User: The target is a bacterial HipA N-terminal subdomain 1 domain-containing protein.

Target sequence: MTDDSFTPRSAHVCVNHQKAGILTELKRGYHYQFLYLPDYEGSSISLTMPVRSEPYIYDRFPPFFDGLLPEGNHLEALLRQAKLDRDDYFGQLIAVGKDMVGAVSVEGISSWTDV

Starting nanobody, numbered sequentially along the chain: QVQLQESGGGLVQPGGSLRLSCAASGFTLGRFIMSWVRQAPGEGREWVSAITPIGDTTYYADSVKGRFTIARDNVKNTLYLLMDSLKSDDTAVYYCARDLGLSRNGDYIDIWGQGTQVTVSS

This is the structural model for those sequences.
Amino acid sequence: MTDDSFTPRSAHVCVNHQKAGILTELKRGYHYQFLYLPDYEGSSISLTMPVRSEPYIYDRFPPFFDGLLPEGNHLEALLRQAKLDRDDYFGQLIAVGKDMVGAVSVEGISSWTDV
Amino acid sequence: QVQLQESGGGLVQPGGSLRLSCAASGFTLGRFIMSWVRQAPGEGREWVSAITPIGDTTYYADSVKGRFTIARDNVKNTLYLLMDSLKSDDTAVYYCARDLGLSRNGDYIDIWGQGTQVTVSS
Repeated sequence: MTDDSFTPRSAHVCVNHQKAGILTELKRGYHYQFLYLPDYEGSSISLTMPVRSEPYIYDRFPPFFDGLLPEGNHLEALLRQAKLDRDDYFGQLIAVGKDMVGAVSVEGISSWTDV
Repeated sequence: QVQLQESGGGLVQPGGSLRLSCAASGFTLGRFIMSWVRQAPGEGREWVSAITPIGDTTYYADSVKGRFTIARDNVKNTLYLLMDSLKSDDTAVYYCARDLGLSRNGDYIDIWGQGTQVTVSS
């Protein structure tokens, strides 16, 4: 129980097919960061997350991204198909991220610690 | 303008210790993920360690876990890498970096330091 086996995960977040920023899960359920790319000049991902140079820091799964996740029967189907835990919100986001309706899409990135 | 400036590298015998320092200017390093990345001669870049702005959570590559310690002094706006039990395989140029998202091989690092040489030789 003393080993830390958690590995951080990151994803590109795109707006209108343009890479806008990086969402990083630093600690499942606890720490998340969204950071716009330094040269990004497009629209914000949300009215509540205007483009800026400093990161957005969360102590839970960020509300904007939580609002993009499936619910009800669609969630149940996703969890079975992708073999995801119900509390793995980042994994759920990646699983649906390329097929989202609207301007925002999400695609997972290999981390430093991936083998 | 934003800058990162490393120091503290040098020649050390196997089993020895070094402390690397990285002074940041033009931004508050405690608000960003900060990483150490190294590059041995003829090799690609290898991520070593990171510290996050939330709770000072730290991450280490398996090759250095238990031997290296990343630390941050927000008053001095300085990042550290404390290296103990050094091995010849640790010989590399060590870079301080501002990391946008802990991507592989530094693909999403937007600010690099100039690097400091660490040489471990018998």

All structures and binding changes here are a model's predictions, not measurements. What does the nanobody swap D99F do?

Advisor: By the model, it makes binding far less likely. In CDR3, D99 has no stable target contact, yet with phenylalanine the nanobody cannot be placed reliably. The aspartate may support the loop's shape.

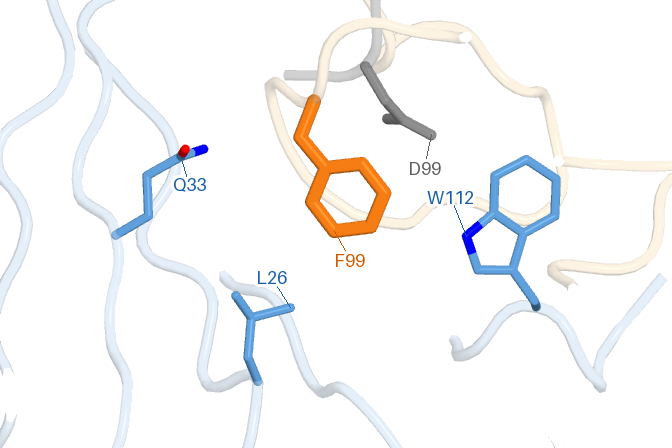
D99F near target L26, Q33 and W112, with the old side chain gray, the new one orange and target residues blue. Only one of the repeated predictions is pictured each time, with dashes for its possible hydrogen bonds; the text goes by what most predictions agree on, which may be fewer bonds.

User: What about R104I, also in CDR3?

Advisor: The predicted chance of binding holds about level. Arginine grazes target W112, whereas isoleucine rests against S111, W112 and V115. The extra packing brings no clear benefit, so the start remains the running best.

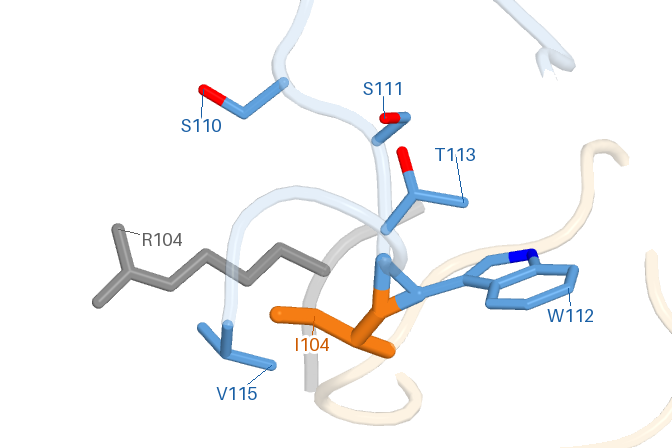
R104I beside target S111, W112 and V115.

User: And F32Y/L100Y?

Advisor: This variant is far less likely to bind, by the model. Originally, CDR1's F32 lies against target L35 and P55, while CDR3's L100 meets target L35 and P38 and hydrogen-bonds through its backbone to Q33. With both tyrosines, no dependable placement emerges. Added hydroxyls and bulk may suit this nonpolar patch poorly, though neither swap is isolated.

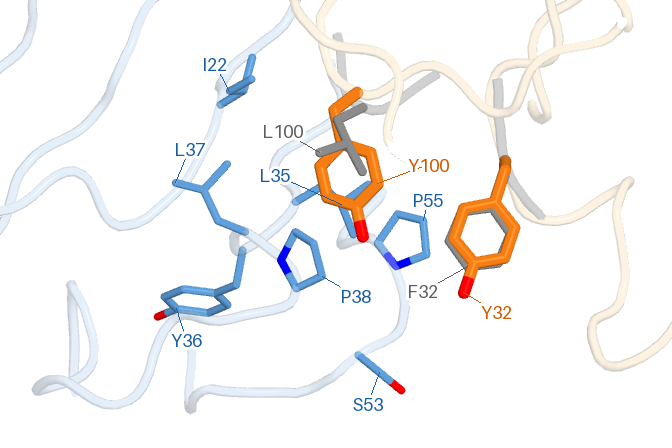
F32Y/L100Y with target L35, P38 and P55.

User: How does S103G in CDR3 fare?

Advisor: The model finds it more likely to bind, making it the running best. Both residues only skim the target, but neighboring R104 gains packing against target D114 and a hydrogen bond to its backbone, while binder I33 leaves target L26. Glycine's flexibility may let the loop resettle.

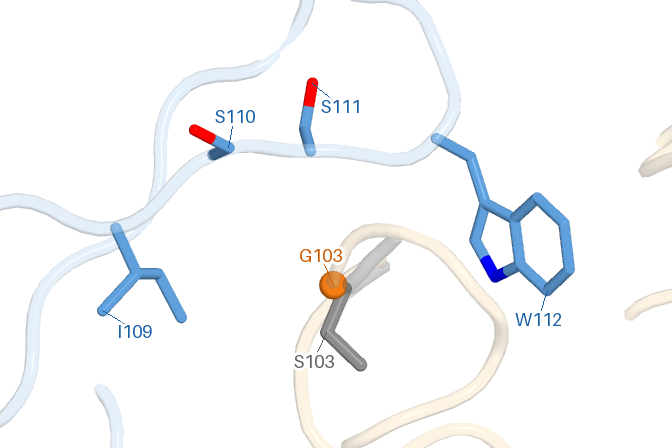
S103G near target I109, S110, S111 and W112.

User: What happens with G106L?

Advisor: Binding becomes less likely in the model. Neither residue at this CDR3 position steadily touches the target, but binder L102 and R104 lose hydrogen bonds to target W112, S110 and D114. Despite new contacts with target T24 and W112, the loop may be shifting unfavorably.

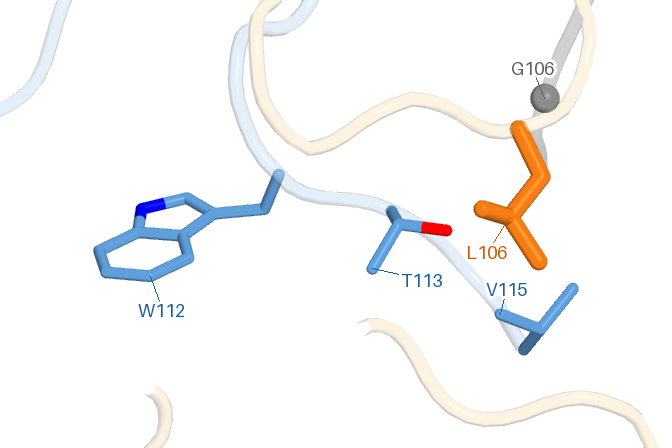
G106L with target W112, T113 and V115.

User: And G103I/R104Q?

Advisor: It is about as likely to bind as the running best, by the model, and is not kept. I103 reaches target P8, while Q104 trades arginine's hydrogen bonds with target S110 and D114 for packing against W112. Gains and losses may cancel.

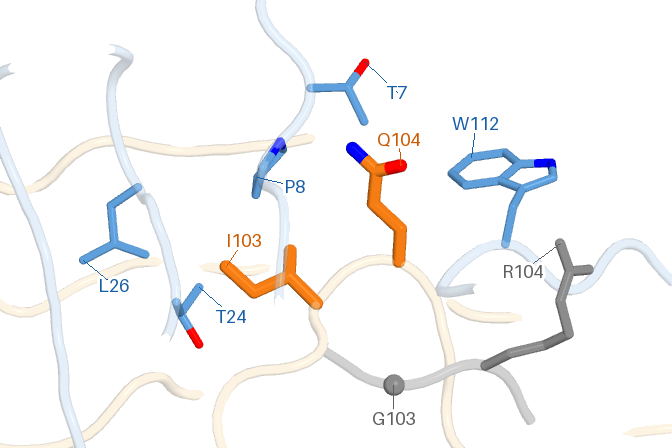
G103I/R104Q near target P8 and W112, with the old binder laid onto the new pose.

User: What does T57R do in CDR2?

Advisor: It leaves the nanobody less likely to bind, the model predicts. Threonine rests against target K27. Arginine reaches target H31 but brings its positive charge near that lysine, a plausible penalty. Binder R104 also loses target D114.

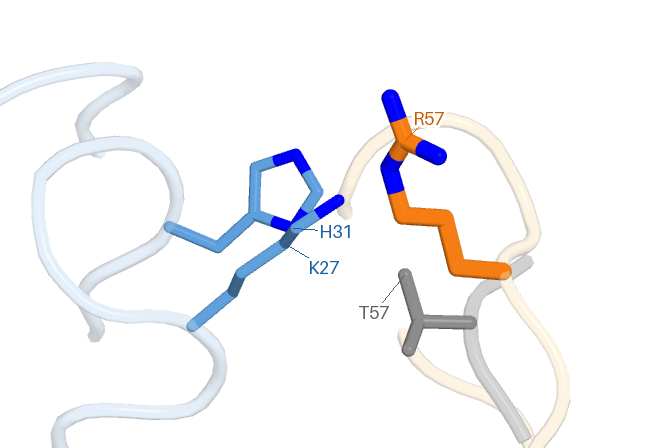
T57R beside target K27 and H31.

User: How about G101M/G103S in CDR3?

Advisor: By the model, this variant is more likely to bind, and it becomes the running best. G101 offered a backbone hydrogen bond to target S10; methionine lies against S10, I22, I109 and S111. Binder L102 and R104 lose hydrogen bonds. Since G103S merely restores the starting serine, the gain probably comes from methionine's flexible, nonpolar chain covering the two isoleucines.

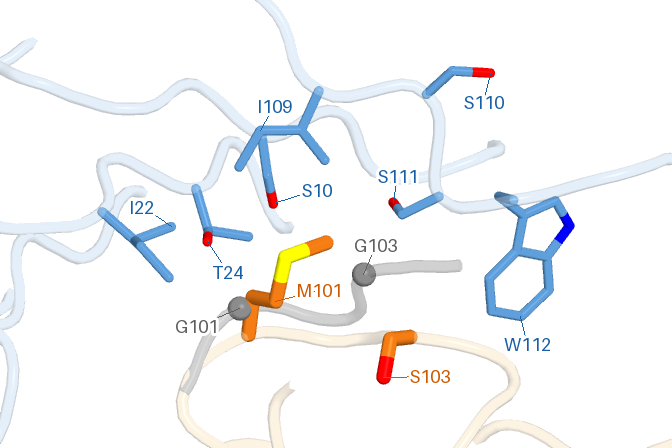
G101M/G103S with target S10, I22, I109 and S111.

User: What does T57R do on this background?

Advisor: The modelled likelihood of binding hardly moves, so threonine stays. Arginine gives up threonine's contact with target K27 and only brushes F6 and L26. The close approach of like charges is absent this time, which may explain the difference.

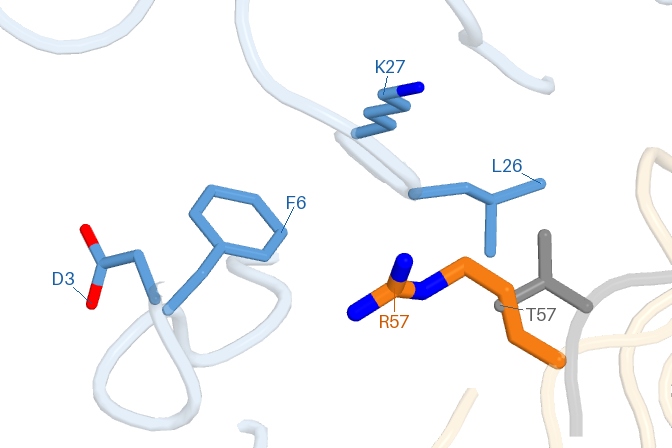
T57R near target F6, L26 and K27.

User: And G55L in CDR2?

Advisor: Binding is more likely, according to the model, and the swap joins the running best. Glycine made no lasting contact, whereas leucine leans on target H31. Covering that ring apparently outweighs the lost contact between binder T57 and target K27.

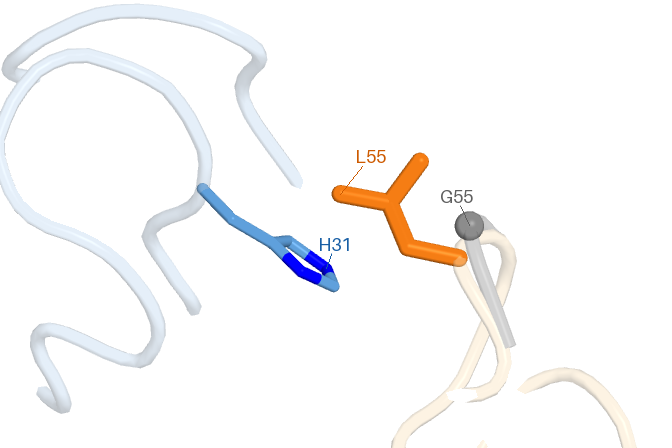
G55L beside target H31.

User: What comes of Y59R/L102F?

Advisor: The model rates the pair less likely to bind. Both positions keep touching target P8. CDR2's R59 adds hydrogen bonds to the target backbone at D3 and F6, and CDR3's F102 adds packing with target L26 and W112. These contacts do not explain the decline.

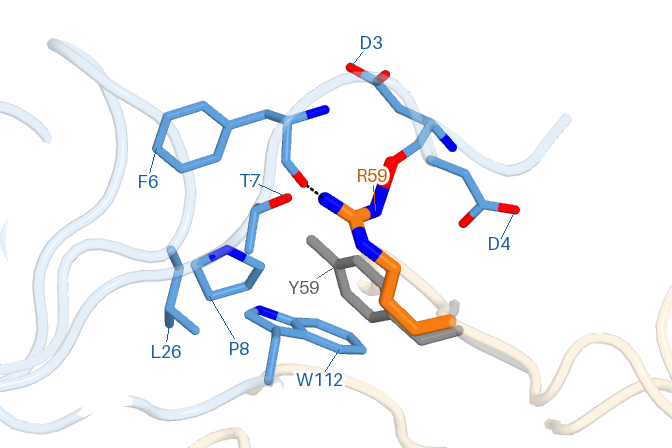
Y59R with target D3, F6 and P8.

User: What about T52R in CDR2?

Advisor: Predicted binding becomes far less likely. Threonine sits against target L26; arginine keeps that contact, hydrogen-bonds to the leucine's backbone and reaches target H31. A long, charged side chain may be costly to accommodate where a compact one fits.

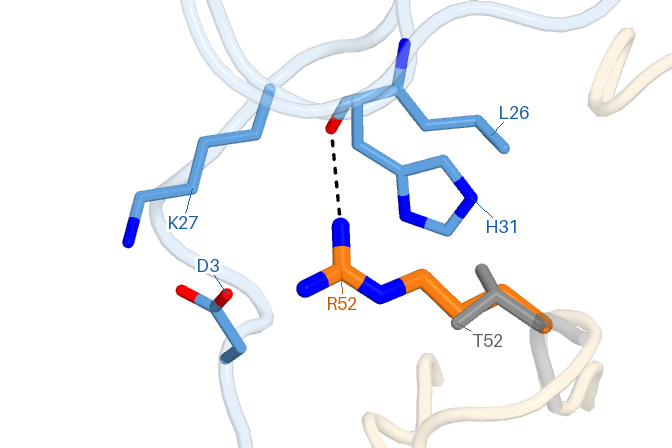
T52R near target L26 and H31.

User: How does S103L fare?

Advisor: This variant is much less likely to bind, by the model. Serine has no steady contact here. Leucine meets target I109, while binder Y108 loses its own contact with that residue, suggesting that leucine displaces a useful interaction.

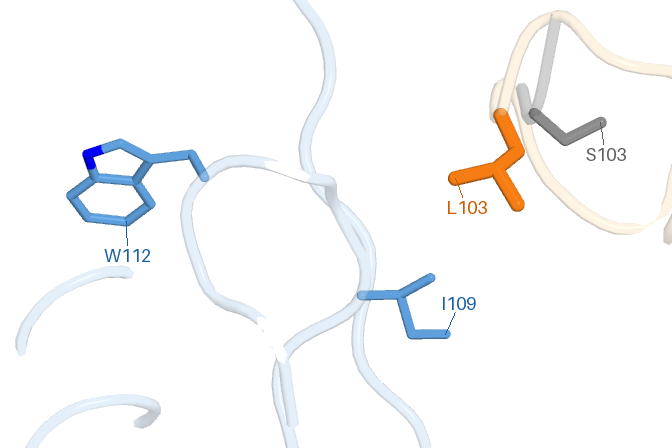
S103L beside target I109 and W112.

User: And R31K/T57V?

Advisor: Together they make binding less likely in the model. In CDR1, R31 sits near the like-charged target R52, whereas lysine forms a salt bridge with target E54. Binder position 57 has no stable contact either way. The charge pairing looks helpful, so the loss is unexplained and cannot be assigned to either swap.

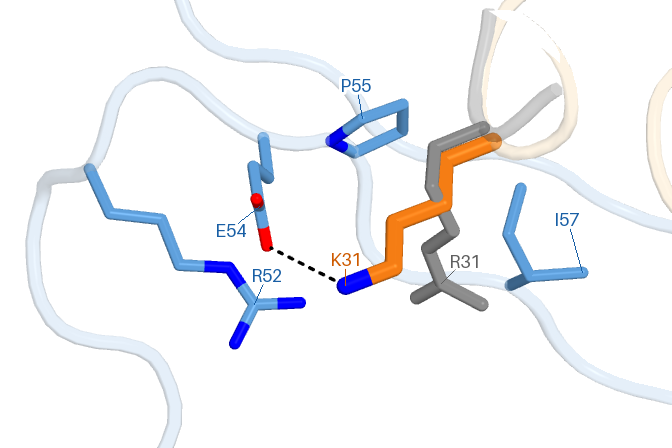
R31K with target R52 and E54.

User: What does D110I do in CDR3?

Advisor: The nanobody comes out less likely to bind, by the model. Both side chains touch target P38, but binder L100 loses its backbone hydrogen bond to target Q33. Aspartate may help position the loop.

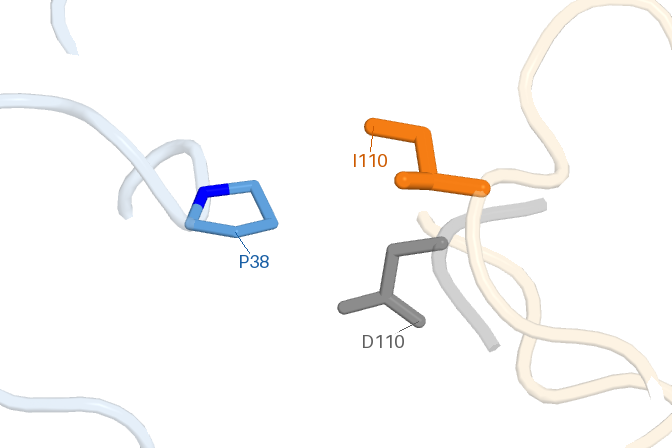
D110I beside target P38.

User: How about S103T/R104W?

Advisor: The model makes this pair far less likely to bind. Threonine, like serine, finds no steady partner, and tryptophan just grazes target S111 where arginine grazed D114. Binder Y59 and L102 even gain contacts with target L26, so the interface offers no clear explanation.

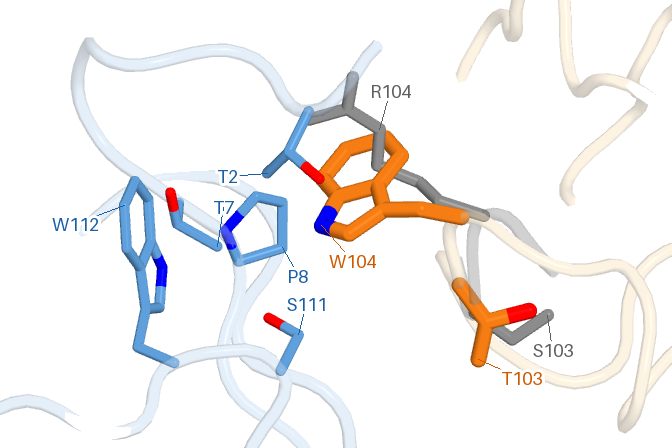
S103T/R104W near target P8, S111 and W112.

User: And I54V/G106L?

Advisor: Binding is about equally likely, by the model, and the running best stands. In CDR2, valine preserves isoleucine's contact with target I57, while binder position 106 still lacks a stable partner. G106L alone hurt earlier; either the changed background or I54V could account for the difference.

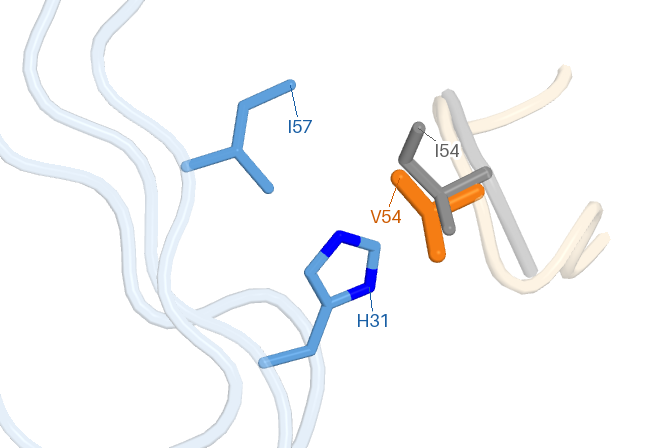
I54V with target H31 and I57.

User: Which design is best overall?

Advisor: The one carrying G55L/G101M, with position 103 back to serine. By the model, it is far more likely to bind than the start, and its interface is predicted with confidence.

Final sequence: QVQLQESGGGLVQPGGSLRLSCAASGFTLGRFIMSWVRQAPGEGREWVSAITPILDTTYYADSVKGRFTIARDNVKNTLYLLMDSLKSDDTAVYYCARDLMLSRNGDYIDIWGQGTQVTVSS

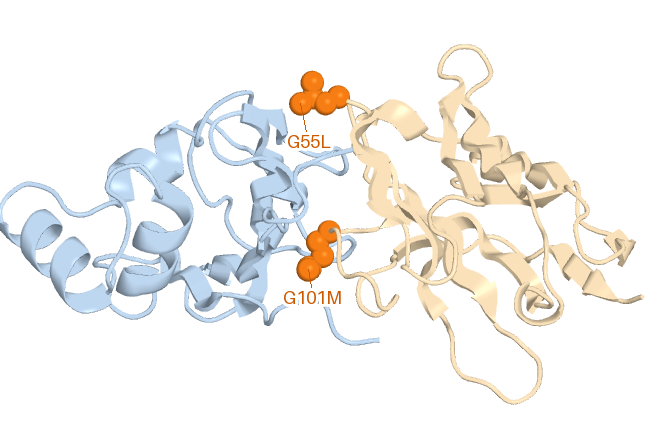
The final complex, with the target pale blue, the binder pale orange and the G55L/G101M side chains as orange spheres.

User: What does this target want from a binder?

Advisor: The predictions favor nonpolar side chains covering its strands and nearby loops. In CDR3, that means a flexible M101 against target S10, I22 and I109, an aromatic Y108 sharing those isoleucines and hydrogen-bonding to target H12, and L100 against target L35 and P38. CDR1's F32 also covers target L35. In CDR2, they favor leucine at 55 against target H31, compact T52 against target L26, and isoleucine or valine at 54 against target I57. Binder Y59 and L102 cover target P8.

They also favor keeping binder D99 and D110, and avoiding arginine at 52, paired tyrosines at 32 and 100, leucine at 103 and positive charge close to target K27. Extra contacts alone do not reliably improve predicted binding.